# Swaps in a nanobody against an ArnR1-like protein

The target was the ArnR1-like winged helix-turn-helix domain-containing protein from Candidatus Lokiarchaeota.

Target sequence: MTLKNSANINPPLSDSEIEELTSFKYLLGDFGIQIASAIYKGAQNDDAIMMLSGVPMVCVTGRLPVLINLKLVEIIDSKYMITQKGCNFLKCINEC

Starting nanobody, numbered sequentially along the chain: QVQLQESGGGLVAAGGSLRLSCAASGNISSFLVMGWYRQAPGKERELVASIFVNGVTEYADSVKGRFTISRDNAKNTVYLAMASLKPEDTAVYYCAAISQGPGFYRYDDPEAYDYWGQGTQVTVSS

Co-folded model of the target and the binder:
């Protein structure tokens, strides 16, 4: 692993992590990415996700199980929370 | 009910800087979004900067790289640092906040916002 600090993915990701996270881009599509981004910004429920993403509710409810199964999002006390893997995913697709 | 009050506006020469403050009468740490809108004469209000509940920020293209939004939850205050000001930045600047909305409006629509300040005038002379 020889990623330079000038590439500035912080924290650095291994090549296998980058491959996995990049593959999630195609599974999730634009709506899934927008939902993950809304949760990253702090949306914790369906209504807040719609407000921060603009994604229709039926698509929000349809994509959330996929985000949870991929471990990008978790539920804590009935609230959606972005995971560290979810943060890494969002940084990867903006920089990778 | 939360009250928002802007301060820090005024007259400044082009290329200059100003820092706006928005003091809230209540706890802002759980607001979904706080933002700065501006309205120039004869124009619609436009969102220029947003700070989300988790601290992520966004900017309109016209101010990106020149304006910085920040938040101090302990002081219940949001700031807008404006640098490299241009005459086209002349407007009334409004602080606004979404506490928890029903989800009908996206956050860049003024209808999404529960709370609004009275506004502070920024005038940039050429």
């Amino acid at each position: 692993m020889t990623l330079k600090n000038s590439a500035n993915i912080n924290p650095p990701l291994s090549d296998s992590e980058i491959e996995e996270l990049t593959s999630f881009k195609y599974l999730l599509g634009d709506f899934g990415i927008q939902i993950a981004s809304a949760i990253y910004k702090g949306a914790q429920n369906d209504d807040a996700i719609m407000m921060l993403s603009g994604v229709p509710m039926v698509c929000v409810t349809g994509r959330l199980p996929v985000l949870i199964n991929l471990k990008l999002v978790e539920i804590i006390d009935s609230k959606y929370m972005i995971t560290q893997k979810g943060c890494n995913f969002l940084k990867c697709i903006n920089e990778c | 009910q939360v009250q928002l009050q802007e301060s820090g506006g005024g007259l400044v020469a082009a290329g200059g800087s100003l820092r706006l403050s928005c003091a809230a009468s209540g706890n802002i740490s759980s607001f979904l979004v706080m933002g700065w809108y501006r309205q120039a004469p004869g124009k619609e209000r436009e969102l220029v900067a947003s700070i989300f509940v988790n601290g992520v920020t966004e900017y309109a293209d016209s101010v990106k790289g020149r304006f910085t939004i920040s938040r101090d939850n302990a002081k219940n205050t949001v700031y807008l640092a404006m640098a490299s000001l241009k005459p086209e930045d002349t407007a009334v600047y409004y602080c606004a906040a979404i506490s928890q909305g029903p989800g009908f409006y996206r956050y860049d629509d003024p209808e999404a916002y529960d709370y609004w300040g009275q506004g502070t005038q920024v005038t940039v002379s050429s």

Every structure and every verdict on binding here came from computation rather than experiment.

1. The first trial made the swaps Phe52Met in CDR2 and Tyr105Gly in CDR3. Phe52 had rested against target Lys41 and Leu52, while Tyr105 only grazed target Met51. The modelled interaction got far weaker, and the starting design remained the parent, the best design so far. No reliable pose emerged. Losing a packed aromatic ring or loosening CDR3 with a glycine could each have been responsible.

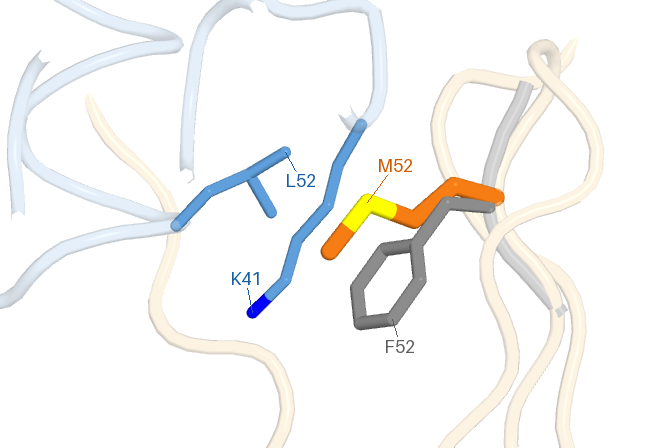
Phe52Met with target Lys41 and Leu52, showing the old side chain in gray, the new one in orange and target residues in blue. The close-ups each come from a single predicted structure, whose polar contacts are dashed; the discussion ignores those that don't recur across predictions.

2. Tyr105Met and Tyr107Asp were made together in CDR3. Tyr105 had brushed target Met51, whereas Tyr107 formed a backbone-to-backbone hydrogen bond with that residue and lay against target Leu52. This variant was predicted to bind much worse and was dropped. The model could not place it with confidence. A carboxylate would probably sit poorly beside the target's leucine, though the swaps were not separated.

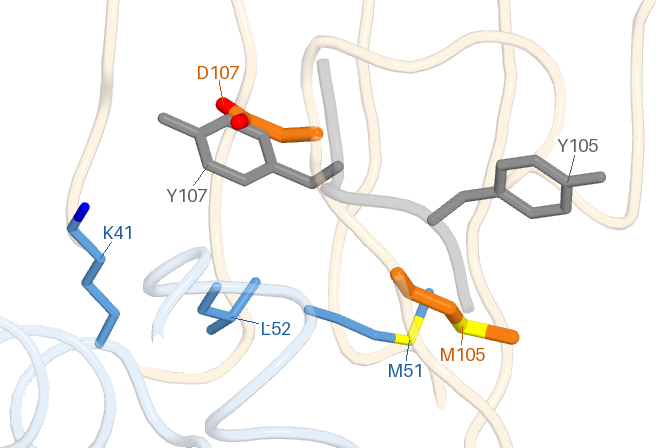
Tyr107Asp and Tyr105Met with target Lys41, Met51 and Leu52.

3. Leu32Met changed a CDR1 residue nestled among target Ala48, Met51 and Leu52. By the model, the nanobody became far less likely to bind, and the parent stood. No dependable pose was found. Methionine is also hydrophobic, so this helical patch seemed to need the compact, branched shape of leucine as well as its nonpolar character.

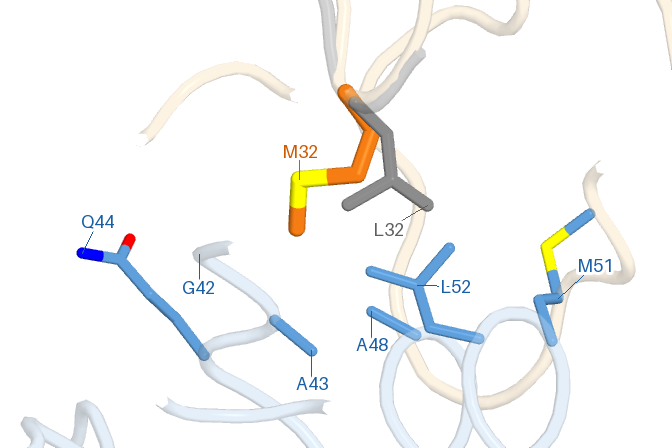
Leu32Met with target Ala48, Met51 and Leu52.

4. Glu58Trp replaced the CDR2 glutamate that formed a salt bridge with target Lys41. The modelled interface deteriorated sharply, and the swap was discarded. The variant's position on the target was uncertain. Tryptophan cannot pair charges with lysine, and its bulk may have added to the cost.

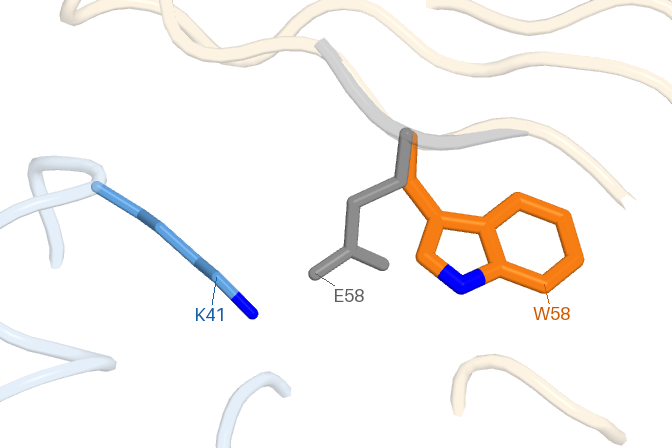
Glu58Trp with target Lys41.

5. Asn54Ser shortened a CDR2 residue that had hydrogen-bonded to the backbone of target Tyr40, shared a backbone-to-backbone bond with target Lys41, and lain against target Lys41 and Gly42. The modelled interaction got stronger, and this design became the parent. Ser54 gave up the packing with Gly42 but kept both bonds and added another to the Lys41 backbone. Its short hydroxyl side chain probably suited the close approach to the target's main chain.

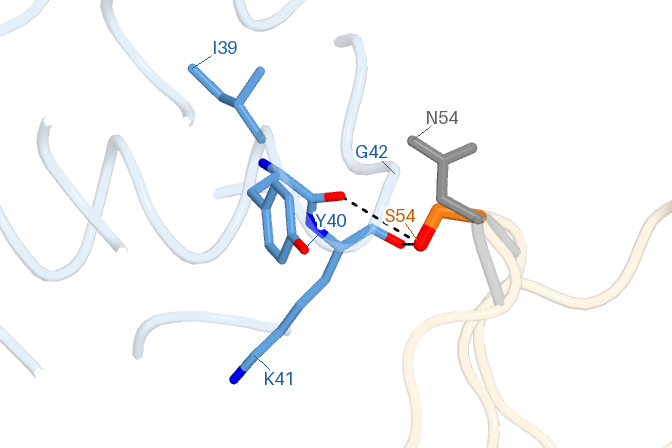
Asn54Ser with target Tyr40, Lys41 and Gly42.

6. Tyr105His exchanged one ring for another at a position in glancing contact with target Met51. Predicted binding was essentially unchanged, so the parent kept its tyrosine. His105 touched Met51 just as lightly, suggesting that neither ring contributed much directly.

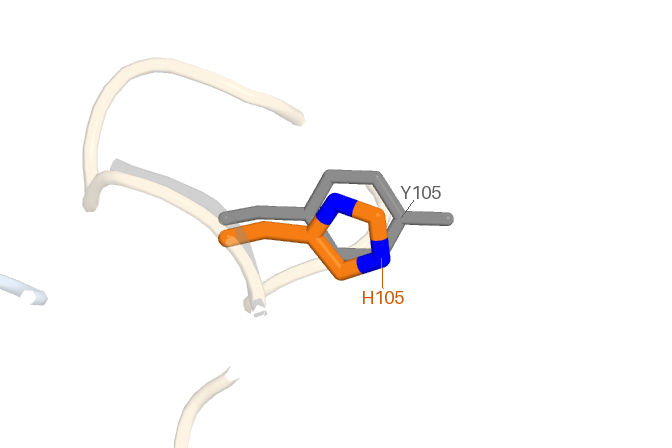
Tyr105His in the nanobody.

7. Tyr107Lys altered the residue that bonded to the backbone of target Met51 and leaned on target Leu52. The variant was predicted to bind far worse and was set aside. Lys107 held no lasting contact with the target, and binder Leu32 also lost its contact with target Leu52. Lysine has the same backbone groups as tyrosine, so the ring had probably helped hold the loop where that hydrogen bond could form.

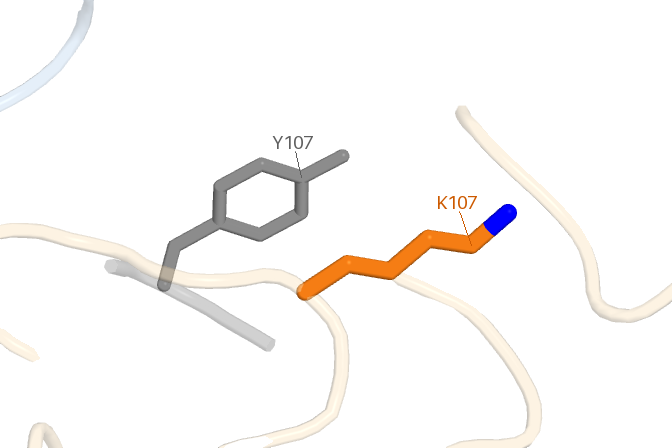
Tyr107Lys in the nanobody.

8. Leu32Glu was paired with Tyr107Ile. Both old residues had engaged target Met51 and Leu52, and Leu32 also reached target Ala48. A large deterioration of the modelled interface left the parent in place. There was no trustworthy pose to inspect. Burying a charge against a nonpolar patch is usually costly, but removing the ring at binder position 107 may have mattered too.

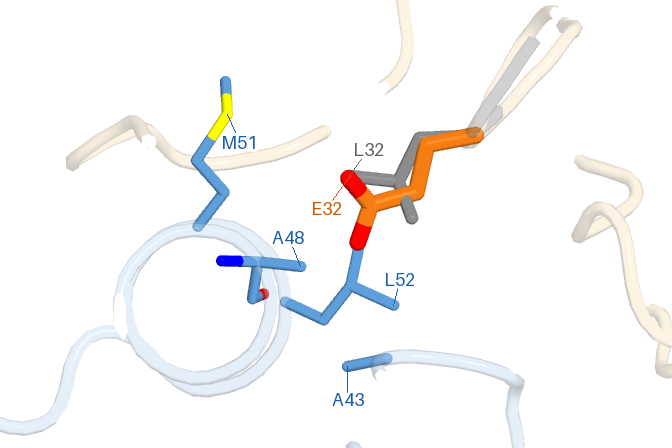
Leu32Glu with target Ala48, Met51 and Leu52.

9. Pro102Asn and Ala112Met changed CDR3 residues that had skimmed target Asp47 and Met51, respectively. The modelled interaction got weaker, and neither swap was kept. Asn102 brushed target Met51, Met112 found no stable contact, and binder Tyr107 lost its backbone bond to Met51. That loss suggested a shift in the loop, which either swap could have caused.

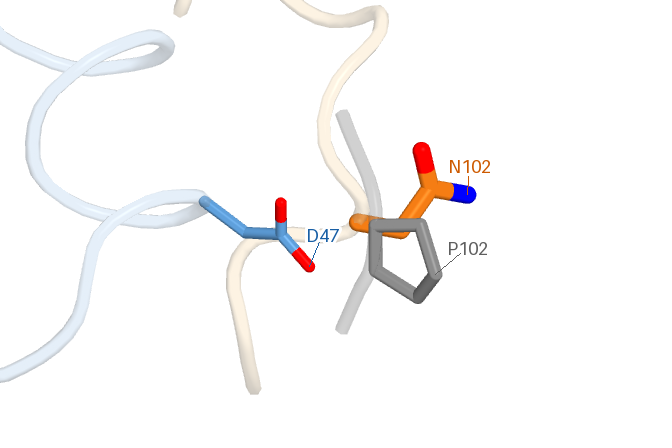
Pro102Asn with target Asp47.

10. This trial combined Leu32Gln with Val53Thr. Leu32 had sat against target Ala48, Met51 and Leu52, and Val53, in CDR2, against target Gly42. The model made this design much less likely to bind, and it was dropped. No convincing pose remained. Both swaps put polar groups where hydrocarbon had met the target, a plausible cost that could not be assigned to either alone.

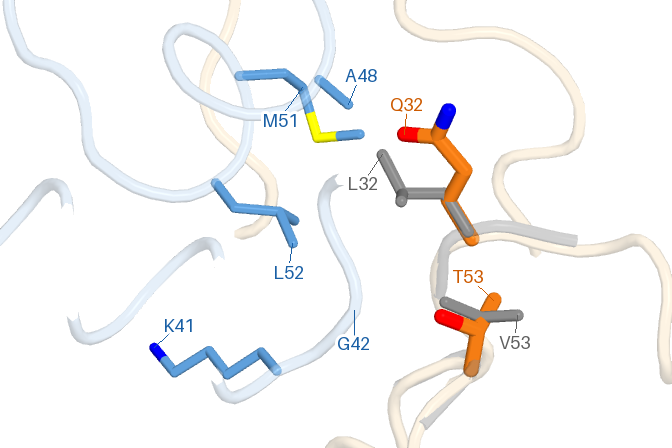
Leu32Gln and Val53Thr with target Gly42, Ala48, Met51 and Leu52.

11. Ile98Leu and Tyr107Leu were introduced in CDR3. Ile98 had pressed against target Met51, while Tyr107 bonded to that residue's backbone and contacted target Leu52. The modelled interaction became much weaker, so the parent was retained. Leu98 still met Met51, but Leu107 lost the bond and scarcely reached Leu52, and binder Arg106 came away from target Gly54. The contacts pointed toward the missing tyrosine, without excluding a cost from Ile98Leu.

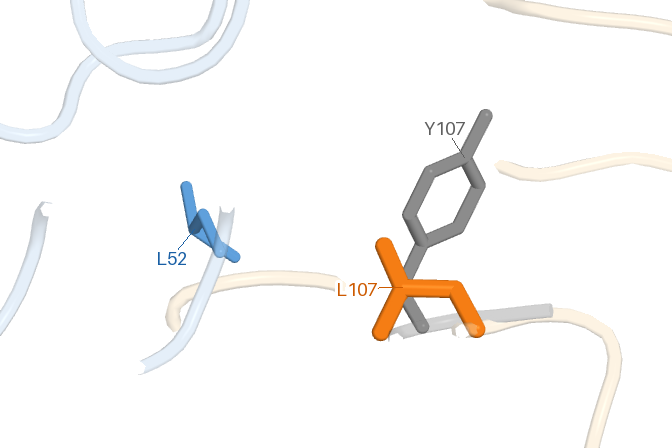
Tyr107Leu with target Leu52.

12. Pro102Ser replaced the CDR3 proline that lightly touched target Asp47. The design was predicted to bind better and became the parent, now carrying Ser54 and Ser102. The new serine only grazed target Asp47 and Met51, and binder Leu32 lost its packing with Met51. These contacts did not explain the gain.

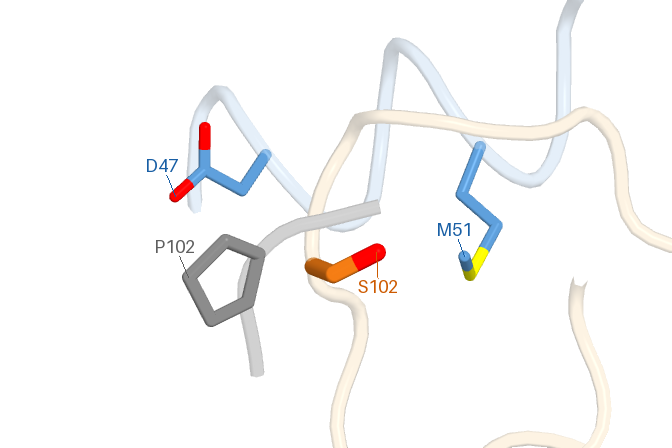
Pro102Ser with target Asp47 and Met51.

13. Gly103Arg added a long, positive side chain where CDR3 had made faint contact with target Asp47, Met50 and Met51. By the model, binding was about as likely as before, and the swap was not carried forward. Arg103 nevertheless formed a salt bridge with target Asp47 and lay against target Met50 and Met57. The cost of ordering arginine and stripping away its water may have cancelled those gains.

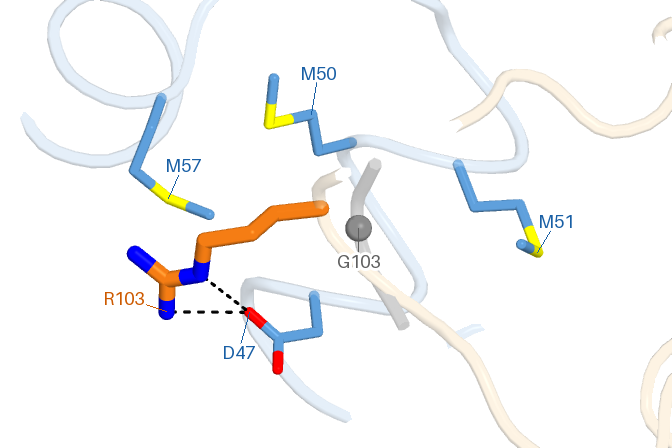
Gly103Arg with target Asp47, Met50, Met51 and Met57.

14. Gly101Glu was made alongside Tyr105His. Gly101 had skimmed target Asp47, Ala48 and Met51, and Tyr105 only the last of these. The modelled interface improved, and both swaps entered the parent. Glu101 hydrogen-bonded to target Asn45 and rested on target Ala48, binder Leu32 regained target Met51, and His105 stayed peripheral. Since Tyr105His alone had been neutral in an earlier parent, the glutamate was the likelier source of the gain, supplying a hydrogen-bonding side chain that glycine lacked.

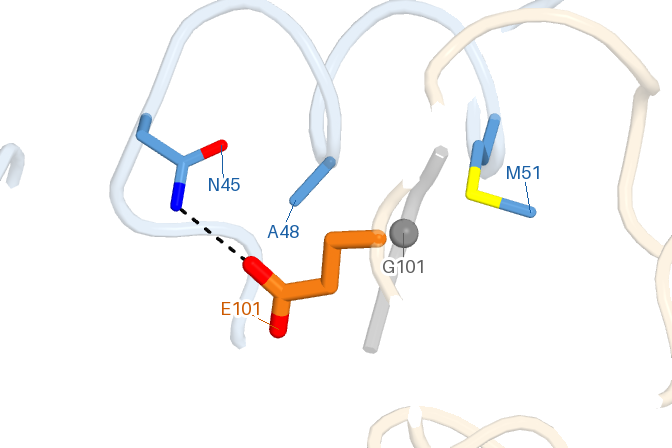
Gly101Glu with target Asn45, Ala48 and Met51.

15. Glu58Tyr put an aromatic residue in place of the salt-bridge partner of target Lys41. The nanobody was predicted to bind far worse, and Glu58 stayed. The model settled on no reliable pose. As with tryptophan, a large neutral ring apparently could not stand in for the carboxylate, even when it carried a hydroxyl.

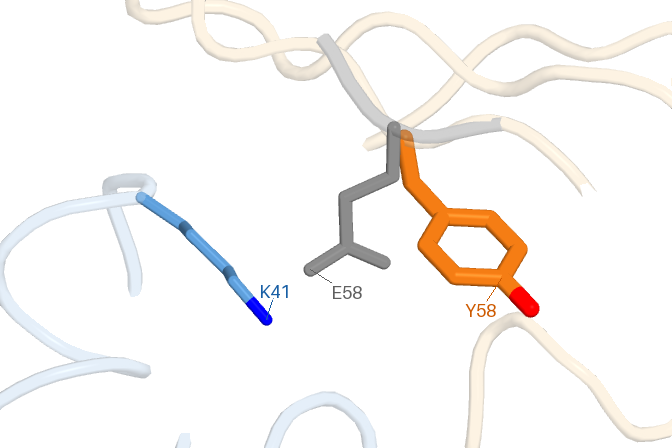
Glu58Tyr with target Lys41.

16. Glu58Asp kept the charge that paired with target Lys41 but shortened the side chain by one carbon. The modelled interaction got weaker, though less drastically than with the aromatic swaps, and the parent was unchanged. Asp58 made no salt bridge and contacted target Met1 instead, while binder Glu101 gained contact with target Asp47. The charge seemed to need glutamate's length to reach the lysine.

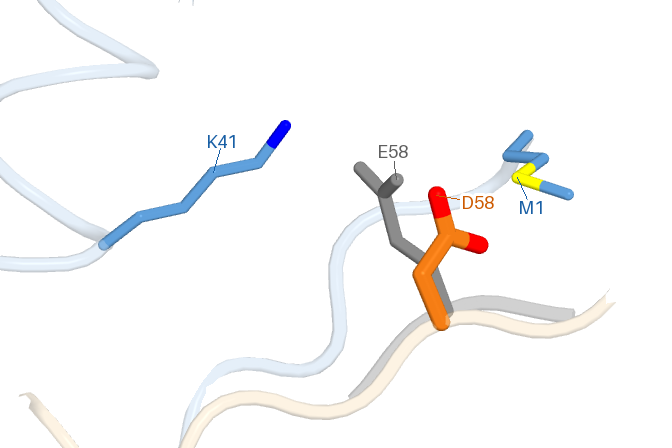
Glu58Asp with target Met1 and Lys41.

17. Leu32Tyr enlarged the residue seated among target Ala48, Met51 and Leu52. The modelled interface deteriorated greatly, and leucine was retained. Tyr32 kept Ala48 and Met51 but lost Leu52, and binder Glu101 now pressed against target Asp47, bringing like charges together. The ring probably fitted the patch poorly and shifted the neighbouring contacts.

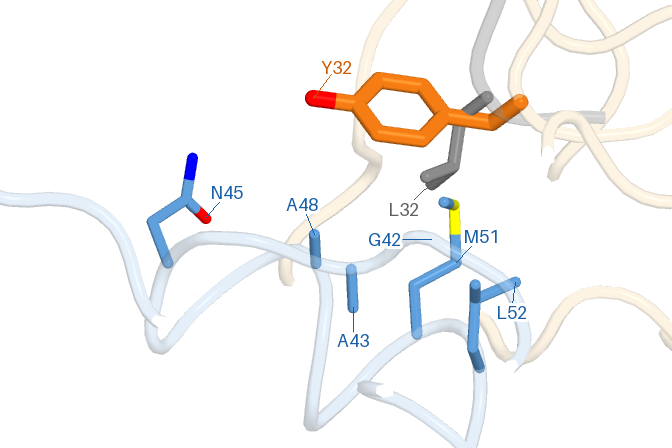
Leu32Tyr with target Asn45, Ala48, Met51 and Leu52.

18. Phe52Leu and Glu58Gln were combined in CDR2. Phe52 had lain against target Lys41 and Leu52, and Glu58 had paired with the same lysine. The variant was far less likely to bind, by the model, and was discarded. It could not be placed with confidence. Glutamine kept the length without the charge, and leucine the hydrophobicity without the ring, so either loss might have accounted for the result.

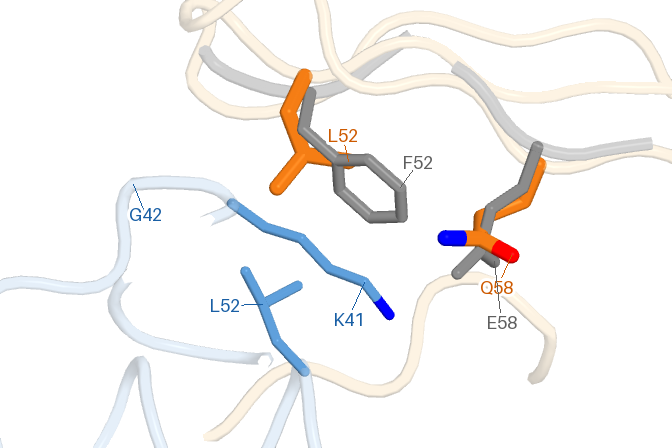
Phe52Leu and Glu58Gln with target Lys41, Gly42 and Leu52.

The best design came from trial 14 and carried Asn54Ser, Gly101Glu, Pro102Ser and Tyr105His. It was predicted to bind far better than the starting nanobody, and its interface was modelled with confidence.

Final sequence: QVQLQESGGGLVAAGGSLRLSCAASGNISSFLVMGWYRQAPGKERELVASIFVSGVTEYADSVKGRFTISRDNAKNTVYLAMASLKPEDTAVYYCAAISQESGFHRYDDPEAYDYWGQGTQVTVSS

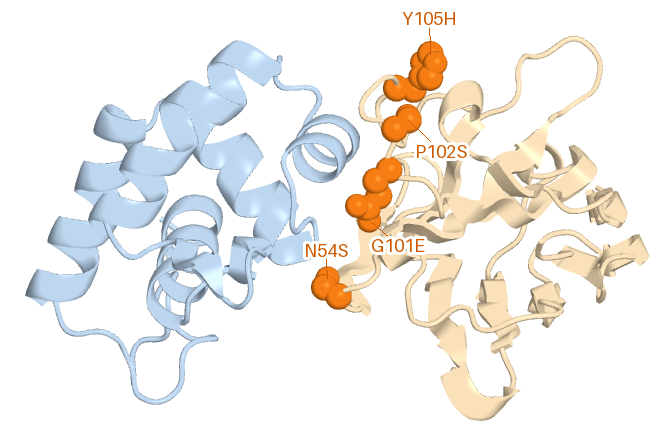
The whole final complex, with the target in pale blue, the nanobody in pale orange and side chains that differ from the start as orange spheres.

The predictions favored a binder that engaged two neighbouring parts of the target. On the nonpolar patch of target Ala48, Met51 and Leu52, they favored leucine at binder position 32 and tyrosine at 107, accompanied by hydrophobic Ile98 and, at target Gly54, by Arg106. Along target Tyr40, Lys41 and Gly42, they favored a small serine at binder position 54 for bonding to the backbone, and glutamate at 58 for both charge and reach. Binder Phe52, Val53 and Val56 supplied nonpolar packing there, although none was tested alone.

Within CDR3, the model preferred serine at 102 and probably glutamate at 101, facing target Asn45, while accepting tyrosine or histidine at 105 and gaining nothing from arginine at 103. The predictions argued against reshaping Leu32 even conservatively, removing the ring of Tyr107, and shortening or neutralizing Glu58. More tentatively, they disfavored losing the ring of Phe52 or crowding binder Glu101 against target Asp47.